# Editing a minibinder against a YwqK family antitoxin

The target is a toxin-antitoxin system YwqK family antitoxin from Verrucomicrobiales.

Target sequence: MKTKLGAWLFLLPLILAACSQEPVQTVPYDELEWQQDVYLWKNEPFSGVAVALHEDGSKKGEYPFVEGRFDGVVREFWPNGQQSVETHFEKGQRHGSNRYWNEAGQLTKEQIYEHDRSVSVKKYEVKAEDSKGQPHGAVR

Starting binder sequence: MTPRERRERLVEELLRRLERADEENDLEGAKEIFLEAVRNGFDPFMLLITFDPPSFDEAFQEAIAA

Co-folded model of the target and the binder:
């Protein structure tokens, strides 16, 4: 029973060291260097999340990368905090749904991609004049 | 004007030009816009993330291959 404690003690330092490493590196987007099709951070292909800010300091965008290429969900935001863009990337290529919203939070466009190839496009009518007619408060 | 502010203004200008090129179906103009992004050292995907005209997929691929 007590001999198992020694084996676990050797594993604990490795687990803690791995957990203490920064699993998600966040950097300013404007400080990444782009060369050809690869984003670099300190001359290495970047893995992590890059962040851009509007002039007022609010979040403008979040850009996930793996090995210097977009990978995951890119999100952009209006200065008022509403999401403006959601773009799905896989290994540097658009793959999945890409969605666009206006400042009022209304979906205006949806595109579906398969590895940078557009499969479908759907545009939505914007009813800014009619949005005031919602009876119970929340913008839908 | 700082170099960062200059780059931001350039990106805004390229987005306006890209939107106009899409409205006019100007494929050659779109390619030149993506090439200008590359020449200024930033990823033309940033233009597509904000405004993504599917008719320009080939022009975009040609620009990033250069």
């Amino acid at each position: 029973m007590k001999t198992k404690l020694g084996a676990w003690l050797f594993l604990l330092p490795l687990i803690l060291a791995a957990c203490s490493q920064e699993p998600v590196q966040t950097v300013p987007y404007d400080e990444l260097e782009w060369q050809q099709d690869v984003y670099l951070w300190k001359n290495e292909p970047f893995s992590g999340v890059a962040v851009a800010l509007h002039e007022d300091g609010s979040k403008k965008g979040e850009y996930p990368f793996v090995e210097g290429r977009f990978d995951g969900v890119v999100r952009e935001f209006w200065p008022n905090g509403q999401q403006s863009v959601e773009t799905h990337f896989e290994k540097g290529q658009r793959h999945g749904s890409n969605r666009y919203w206006n400042e009022a939070g209304q979906l205006t466009k949806e595109q579906i991609y398969e590895h940078d190839r557009s499969v479908s496009v759907k545009k939505y009518e914007v009813k800014a004049e009619d949005s005031k007619g919602q009876p119970h408060g929340a913008v839908r | 004007m700082t170099p960062r502010e200059r780059r931001e203004r350039l990106v805004e200008e390229l987005l306006r030009r890209l939107e106009r090129a899409d409205e006019e179906n100007d494929l050659e103009g779109a390619k030149e816009i993506f090439l200008e992004a590359v020449r200024n050292g930033f990823d033309p995907f940033m233009l597509l993330i904000t405004f993504d005209p599917p008719s320009f997929d080939e022009a975009f691929q040609e620009a990033i291959a250069a």

Every structure and binding outcome here comes from prediction, not measurement.

## Round 1: R4K/F45Q

Q: The binder's Arg4, in helix 1, rests against target Asp30, and its Phe45, in helix 3, against target Phe89 and Arg94. Is predicted binding tighter, looser or the same with R4K/F45Q?

A: Much tighter, and this variant becomes the baseline. Lys4 adds a salt bridge to Asp30, while Gln45 lies against target Phe70 and Phe89. Either charge pairing or a better fit at position 45 could explain the gain.

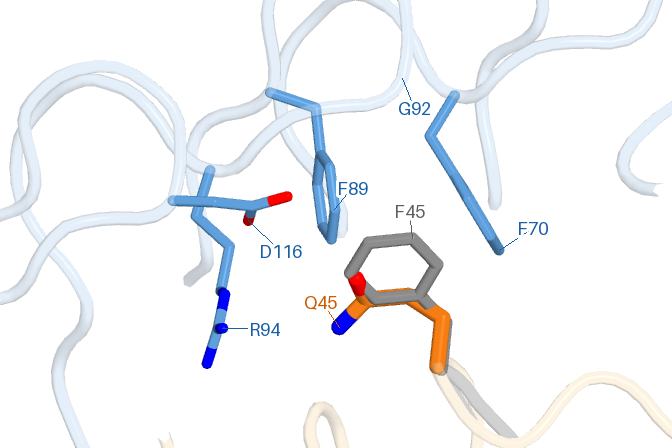
F45Q near target Phe70, Phe89 and Arg94, with the old side chain gray, the new one orange and target residues blue. The close-ups each come from a single predicted structure, whose polar contacts are dashed; the text counts only contacts that most of the models share.

## Round 2: M46W

Q: Binder Met46, in helix 3, nestles among target Tyr29, Tyr63 and Phe70. Is M46W good or bad for predicted binding?

A: Bad, so Met46 stays. Tryptophan keeps those neighbors and hydrogen-bonds to Tyr63, but binder Lys4 loses target Asp30 and binder Gln45 loses Phe70. The rigid ring probably shifts the binder where flexible methionine fits.

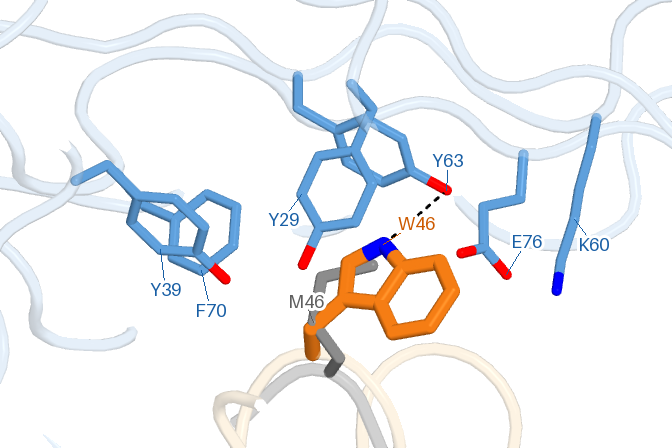
M46W among target Tyr29, Tyr63 and Phe70.

## Round 3: G41Y/P54L/F60Q

Q: Binder loop residue Gly41 grazes target Trp34. In helix 4, Pro54 contacts target Val121 and Phe60 brushes target Arg94. Does G41Y/P54L/F60Q retain, exceed or fall short of the baseline's predicted binding?

A: It falls far short and is dropped. The binder cannot be placed reliably, so contacts offer no explanation. Losing glycine's flexibility or proline's rigidity may disturb the backbone.

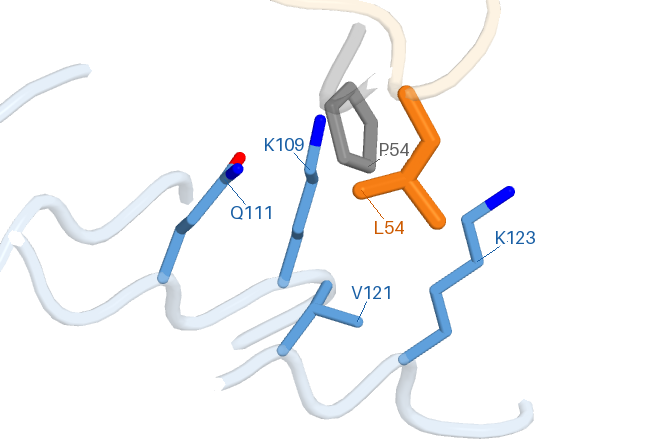
P54L near target Lys109, Gln111 and Val121.

## Round 4: R7P/E8K/D57L

Q: In binder helix 1, Arg7 hydrogen-bonds to target Tyr29, and Glu8 sits near the similarly charged target Asp30. In helix 4, Asp57 forms a salt bridge with target Arg94 and a hydrogen bond with target Tyr113. Does R7P/E8K/D57L improve predicted recognition?

A: No, recognition is about the same, and the baseline stands. Pro7 has no steady contact, Leu57 only skims target Asp116, and binder Lys4 loses its salt bridge. Lys8 may compensate by relieving repulsion, or the lost bonds may matter little.

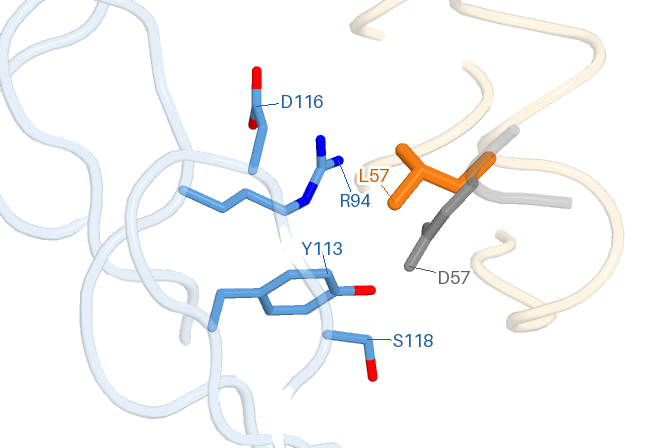
D57L near target Arg94, Tyr113 and Asp116.

## Round 5: F42M/I49Y

Q: Binder loop residue Phe42 lightly touches target Tyr29 and Trp34. Ile49, in helix 3, sits against target Phe70, Val74, Glu76 and Phe89. Does F42M/I49Y tighten, loosen or preserve modelled binding?

A: It loosens it greatly, so neither edit is kept. Met42 grazes Trp34. Tyr49 hydrogen-bonds to Glu76 but loses Phe70 and a backbone bond to target Tyr100, while binder Thr50 loses its bond to Glu76. Tyrosine may be too bulky here, though F42M could share the blame.

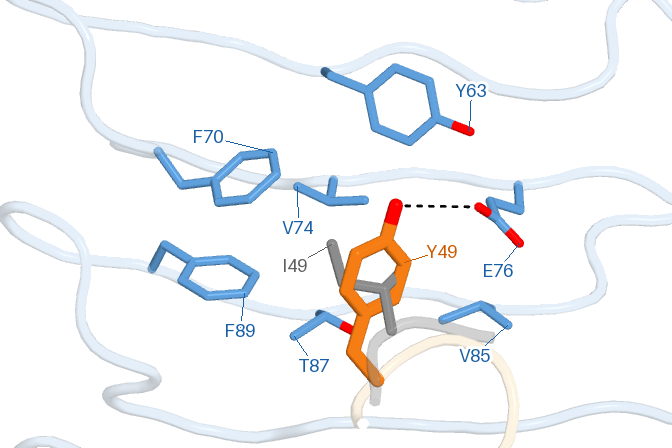
I49Y among target Phe70, Val74, Glu76 and Phe89.

## Round 6: D43I/P44I

Q: Binder loop residue Asp43 lies against target Trp34 and Tyr39, hydrogen-bonding to the latter. Pro44 starts helix 3 and also meets Trp34. Is D43I/P44I expected to be good or bad for binding?

A: Very bad, and the baseline holds. No dependable bound arrangement emerges. Branched isoleucines may crowd this turn or destabilize the start of the helix, where aspartate and proline are generally well suited.

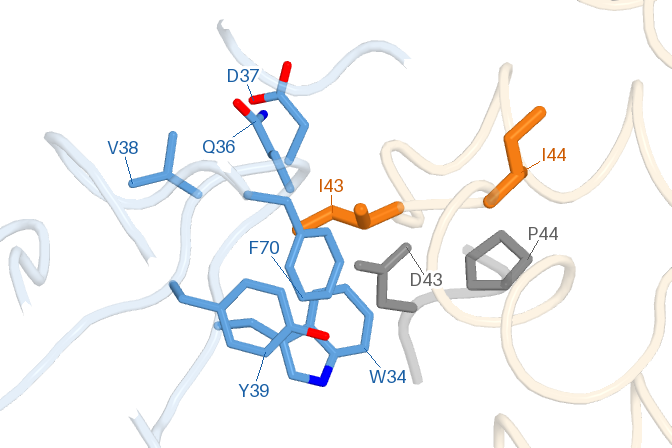
D43I/P44I beside target Trp34 and Tyr39.

## Round 7: K4R/R7I/M46W

Q: Binder Lys4 pairs with target Asp30, binder Arg7 bonds to target Tyr29, and binder Met46 contacts target Tyr29, Tyr63 and Phe70. Does K4R/R7I/M46W match, exceed or fall short of the baseline's computed binding?

A: It falls short and is set aside. Arg4 keeps the salt bridge, Ile7 has no lasting contact, and Trp46 bonds to Tyr63 but leaves Phe70. Tryptophan is the likeliest cause, since it hurts on its own in round 2.

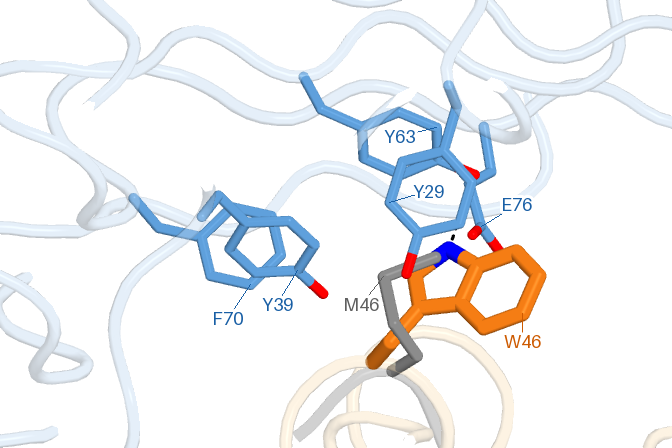
M46W near target Tyr29, Tyr63 and Phe70.

## Round 8: P44L/D57V

Q: Binder Pro44 leans on target Trp34, and binder Asp57 engages target Arg94 and Tyr113. Does P44L/D57V confer better recognition in the prediction?

A: No, recognition worsens sharply, and both edits are discarded. The placement is too uncertain to read contacts from. Because round 4 tolerates losing Asp57, suspicion falls on replacing Pro44, although valine could also weaken helix 4.

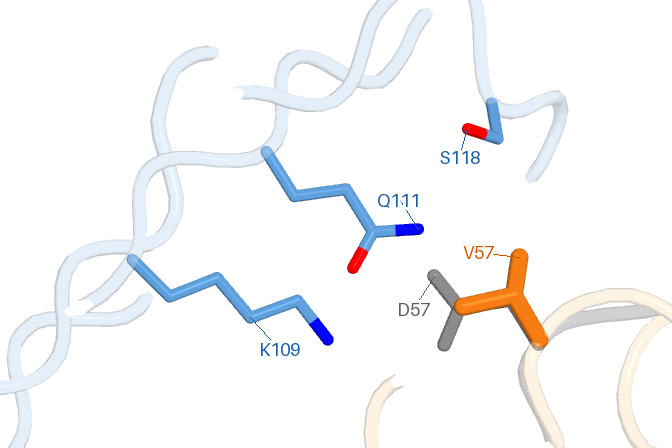
D57V near target Lys109, Gln111 and Ser118, with the old binder laid onto the new pose.

## Round 9: E12N/D43M/T50K

Q: Binder Glu12, in helix 1, has no steady target contact. In the binder's loops, Asp43 meets target Trp34 and Tyr39, and Thr50 hydrogen-bonds to target Glu76. What is the predicted verdict on E12N/D43M/T50K: tighter, looser or the same?

A: Much looser, leaving the baseline unchanged. Asn12 stays uninvolved, Met43 reaches target Phe70 but loses the Tyr39 hydrogen bond, and Lys50 forms a salt bridge with Glu76. These contacts do not readily explain the drop, though longer side chains might strain the loops.

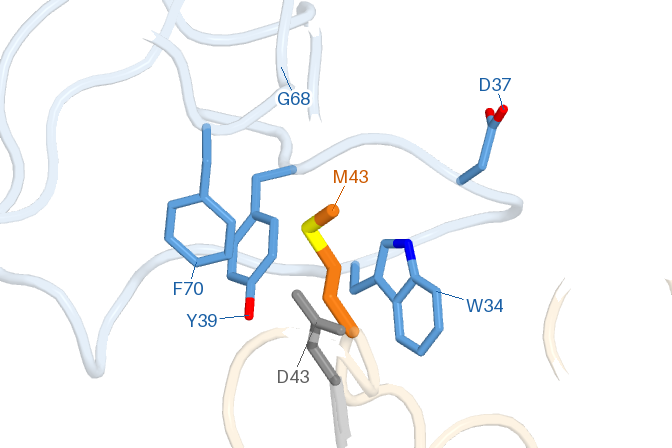
D43M among target Trp34, Tyr39 and Phe70.

## Round 10: D43I/D57T/F60I

Q: Binder Asp43 bonds to target Tyr39, and binder Asp57 to target Arg94 and Tyr113, while binder Phe60 just reaches Arg94. Is D43I/D57T/F60I good or bad for modelled binding?

A: Very bad, so nothing carries forward. There is no trustworthy pose to interpret. Isoleucine at 43 is again a suspect, but threonine and isoleucine also branch near the backbone and may unsettle helix 4.

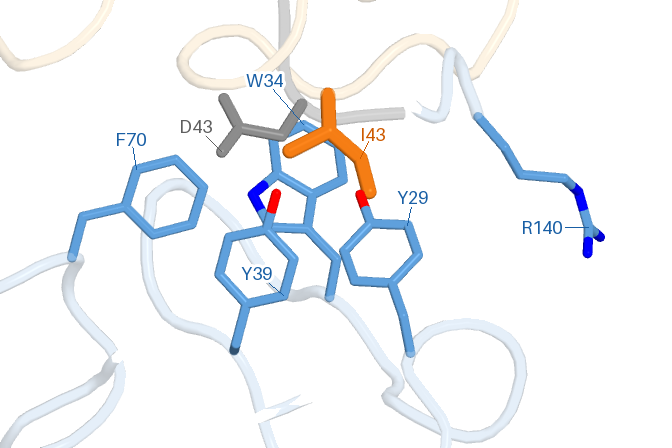
D43I near target Trp34, Tyr39 and Phe70.

## Round 11: D43F

Q: Binder Asp43 tucks against target Trp34 and Tyr39. Does D43F alone retain, exceed or fall short of the baseline's predicted binding?

A: It falls far short and is rejected. Phe43 contacts target Asp37, Tyr39 and Phe70, without the Tyr39 hydrogen bond. Both it and binder Pro44 lose Trp34, and binder Asp57 loses its salt bridge. A large side chain here seems to push the turn out of place.

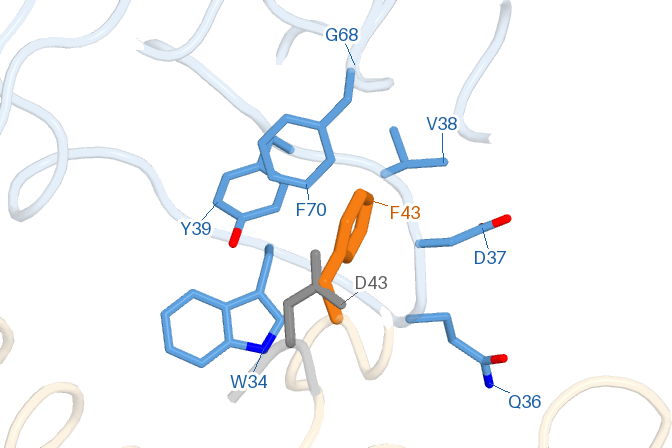
D43F among target Trp34, Asp37, Tyr39 and Phe70.

## Round 12: V38K/D52S

Q: Binder Val38, in helix 2, grazes target Trp34. Binder loop residue Asp52 forms a salt bridge with target Arg94 and hydrogen bonds with target Asn98, Lys109 and Tyr113. Does V38K/D52S improve computed recognition?

A: Yes, and this becomes the baseline. Lys38 settles against Trp34. Ser52 hydrogen-bonds to Arg94 and Tyr113, and through its backbone to target Lys109 and Gln111. Lysine's long chain may cover the ring better, while serine may fit the polar site without needing a charge.

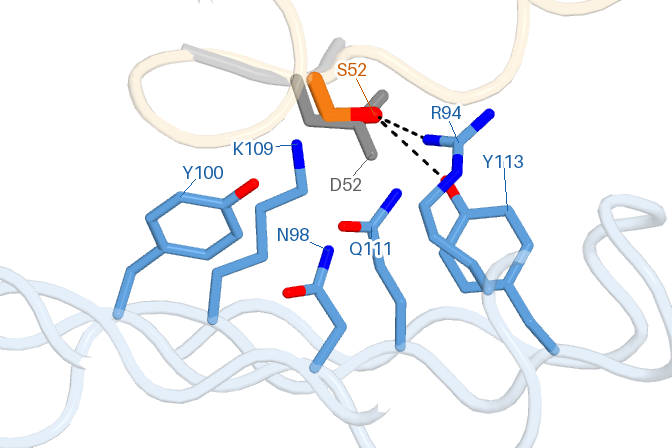
D52S near target Arg94, Lys109, Gln111 and Tyr113.

## Round 13: Q61I

Q: Binder Gln61, in helix 4, now hydrogen-bonds to target Asp116. Is binding predicted to be tighter, looser or the same with Q61I?

A: Tighter, so Ile61 joins the baseline. It rests against target Asp116 and Arg117. Arg117 also gains contact with binder Asp57 and a salt bridge with binder Glu58. Better seating of helix 4 apparently outweighs losses elsewhere, including Asp57's salt bridge to target Arg94.

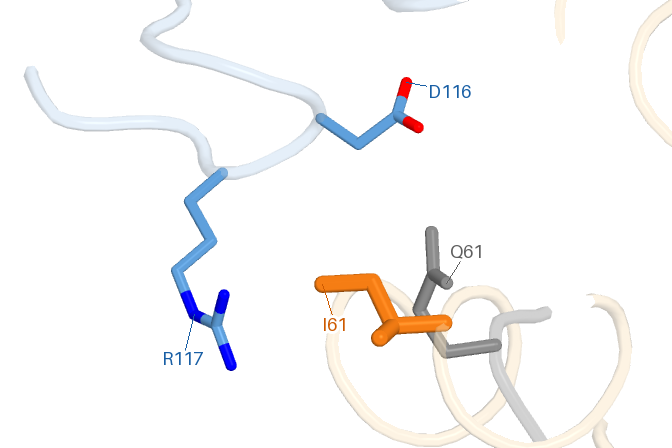
Q61I beside target Asp116 and Arg117.

## Round 14: D43A/I64M

Q: Binder Asp43 still contacts target Trp34 and bonds to target Tyr39. Ile64, in helix 4, skims target Asp37 and Asp116. Is D43A/I64M good or bad for predicted binding?

A: Neither: it performs about the same, and the baseline stays. Ala43 keeps both aromatic neighbors and bonds to Tyr39 through its backbone, while Met64 has no steady contact. Small size seems to matter more than charge at position 43.

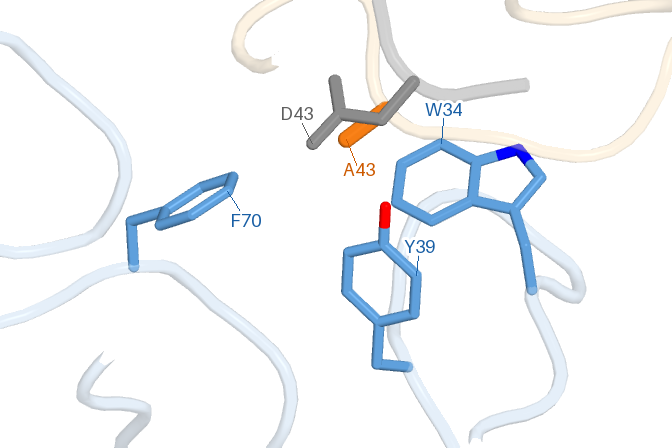
D43A near target Trp34, Tyr39 and Phe70.

## Round 15: Q45M/I49L/F60L

Q: Binder Gln45 contacts target Phe70 and Phe89 and hydrogen-bonds to target Asp116 and the Gly92 backbone. Binder Ile49 meets target Val74, Glu76 and Phe89, and binder Phe60 brushes Asp116. Does Q45M/I49L/F60L retain, exceed or fall short of the baseline's modelled binding?

A: It falls short and is not kept. Met45 adds contact with target Arg94 but loses glutamine's hydrogen bonds. Leu49 adds target Tyr63 and Thr87 but loses the backbone bond to target Tyr100, and Leu60 grazes Arg94. The extra packing may not repay the lost polar bonds.

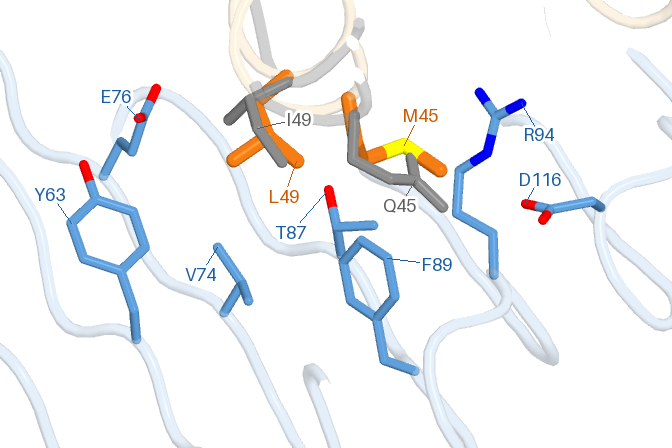
Q45M/I49L among target Tyr63, Val74, Phe89 and Arg94.

## Round 16: F42I/D43A/I64M

Q: Binder Phe42 lightly touches target Tyr29 and Trp34, binder Asp43 sits against target Trp34 and Tyr39, and binder Ile64 skims target Asp37 and Asp116. Does F42I/D43A/I64M improve predicted recognition?

A: Yes, and all three edits are kept. Ile42 only grazes Trp34, Ala43 keeps both aromatic neighbors, and Met64 brushes Asp37. Binder Ile49 trades target Phe89 for Tyr63 and Val85. Only F42I separates this variant from round 14, so it earns the credit in this background, perhaps by reshaping the loop.

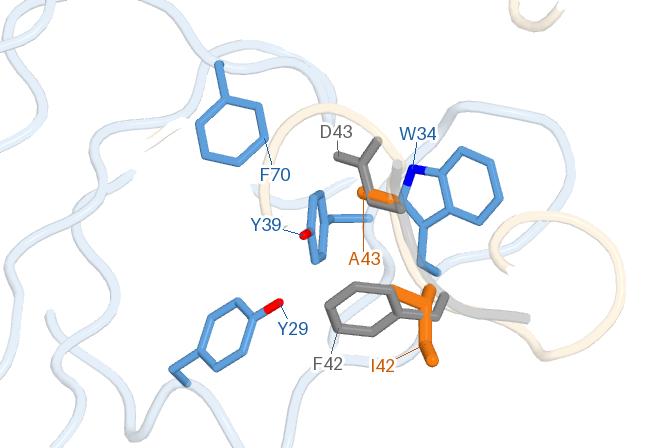
F42I/D43A near target Tyr29, Trp34 and Tyr39.

## What this target wants from a binder

The round 16 variant ranks highest, with predicted binding far better than the start's. It carries R4K/V38K/F42I/D43A/F45Q/D52S/Q61I/I64M.

Final binder sequence: MTPKERRERLVEELLRRLERADEENDLEGAKEIFLEAKRNGIAPQMLLITFSPPSFDEAFIEAMAA

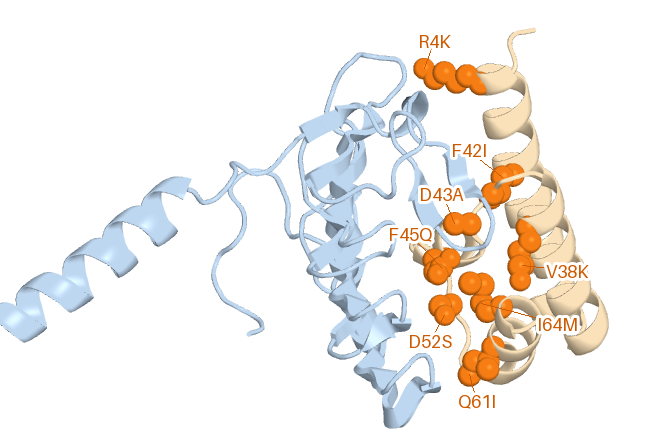
The final complex, with the target pale blue, the binder pale orange and side chains that differ from the start as orange spheres.

At the center, the predictions favor modestly sized side chains against the target's aromatic face. These are a small residue at binder position 43 and proline at 44 beside target Trp34, flexible methionine at 46, and isoleucine at 49. Isoleucine at 42 appears to help indirectly.

Around that center, they favor neutral hydrogen bonders at 45 and 52, a positive charge at 4 facing target Asp30, and lysine at 38 beside target Trp34 and Asp37, although none of these is tested alone. Isoleucine at 61, against target Asp116 and Arg117, helps by itself.

The predictions argue against bulk at 43 and tryptophan at 46. Less directly, through combined edits, they also disfavor tyrosine at 49 and replacing Pro44 or Phe60.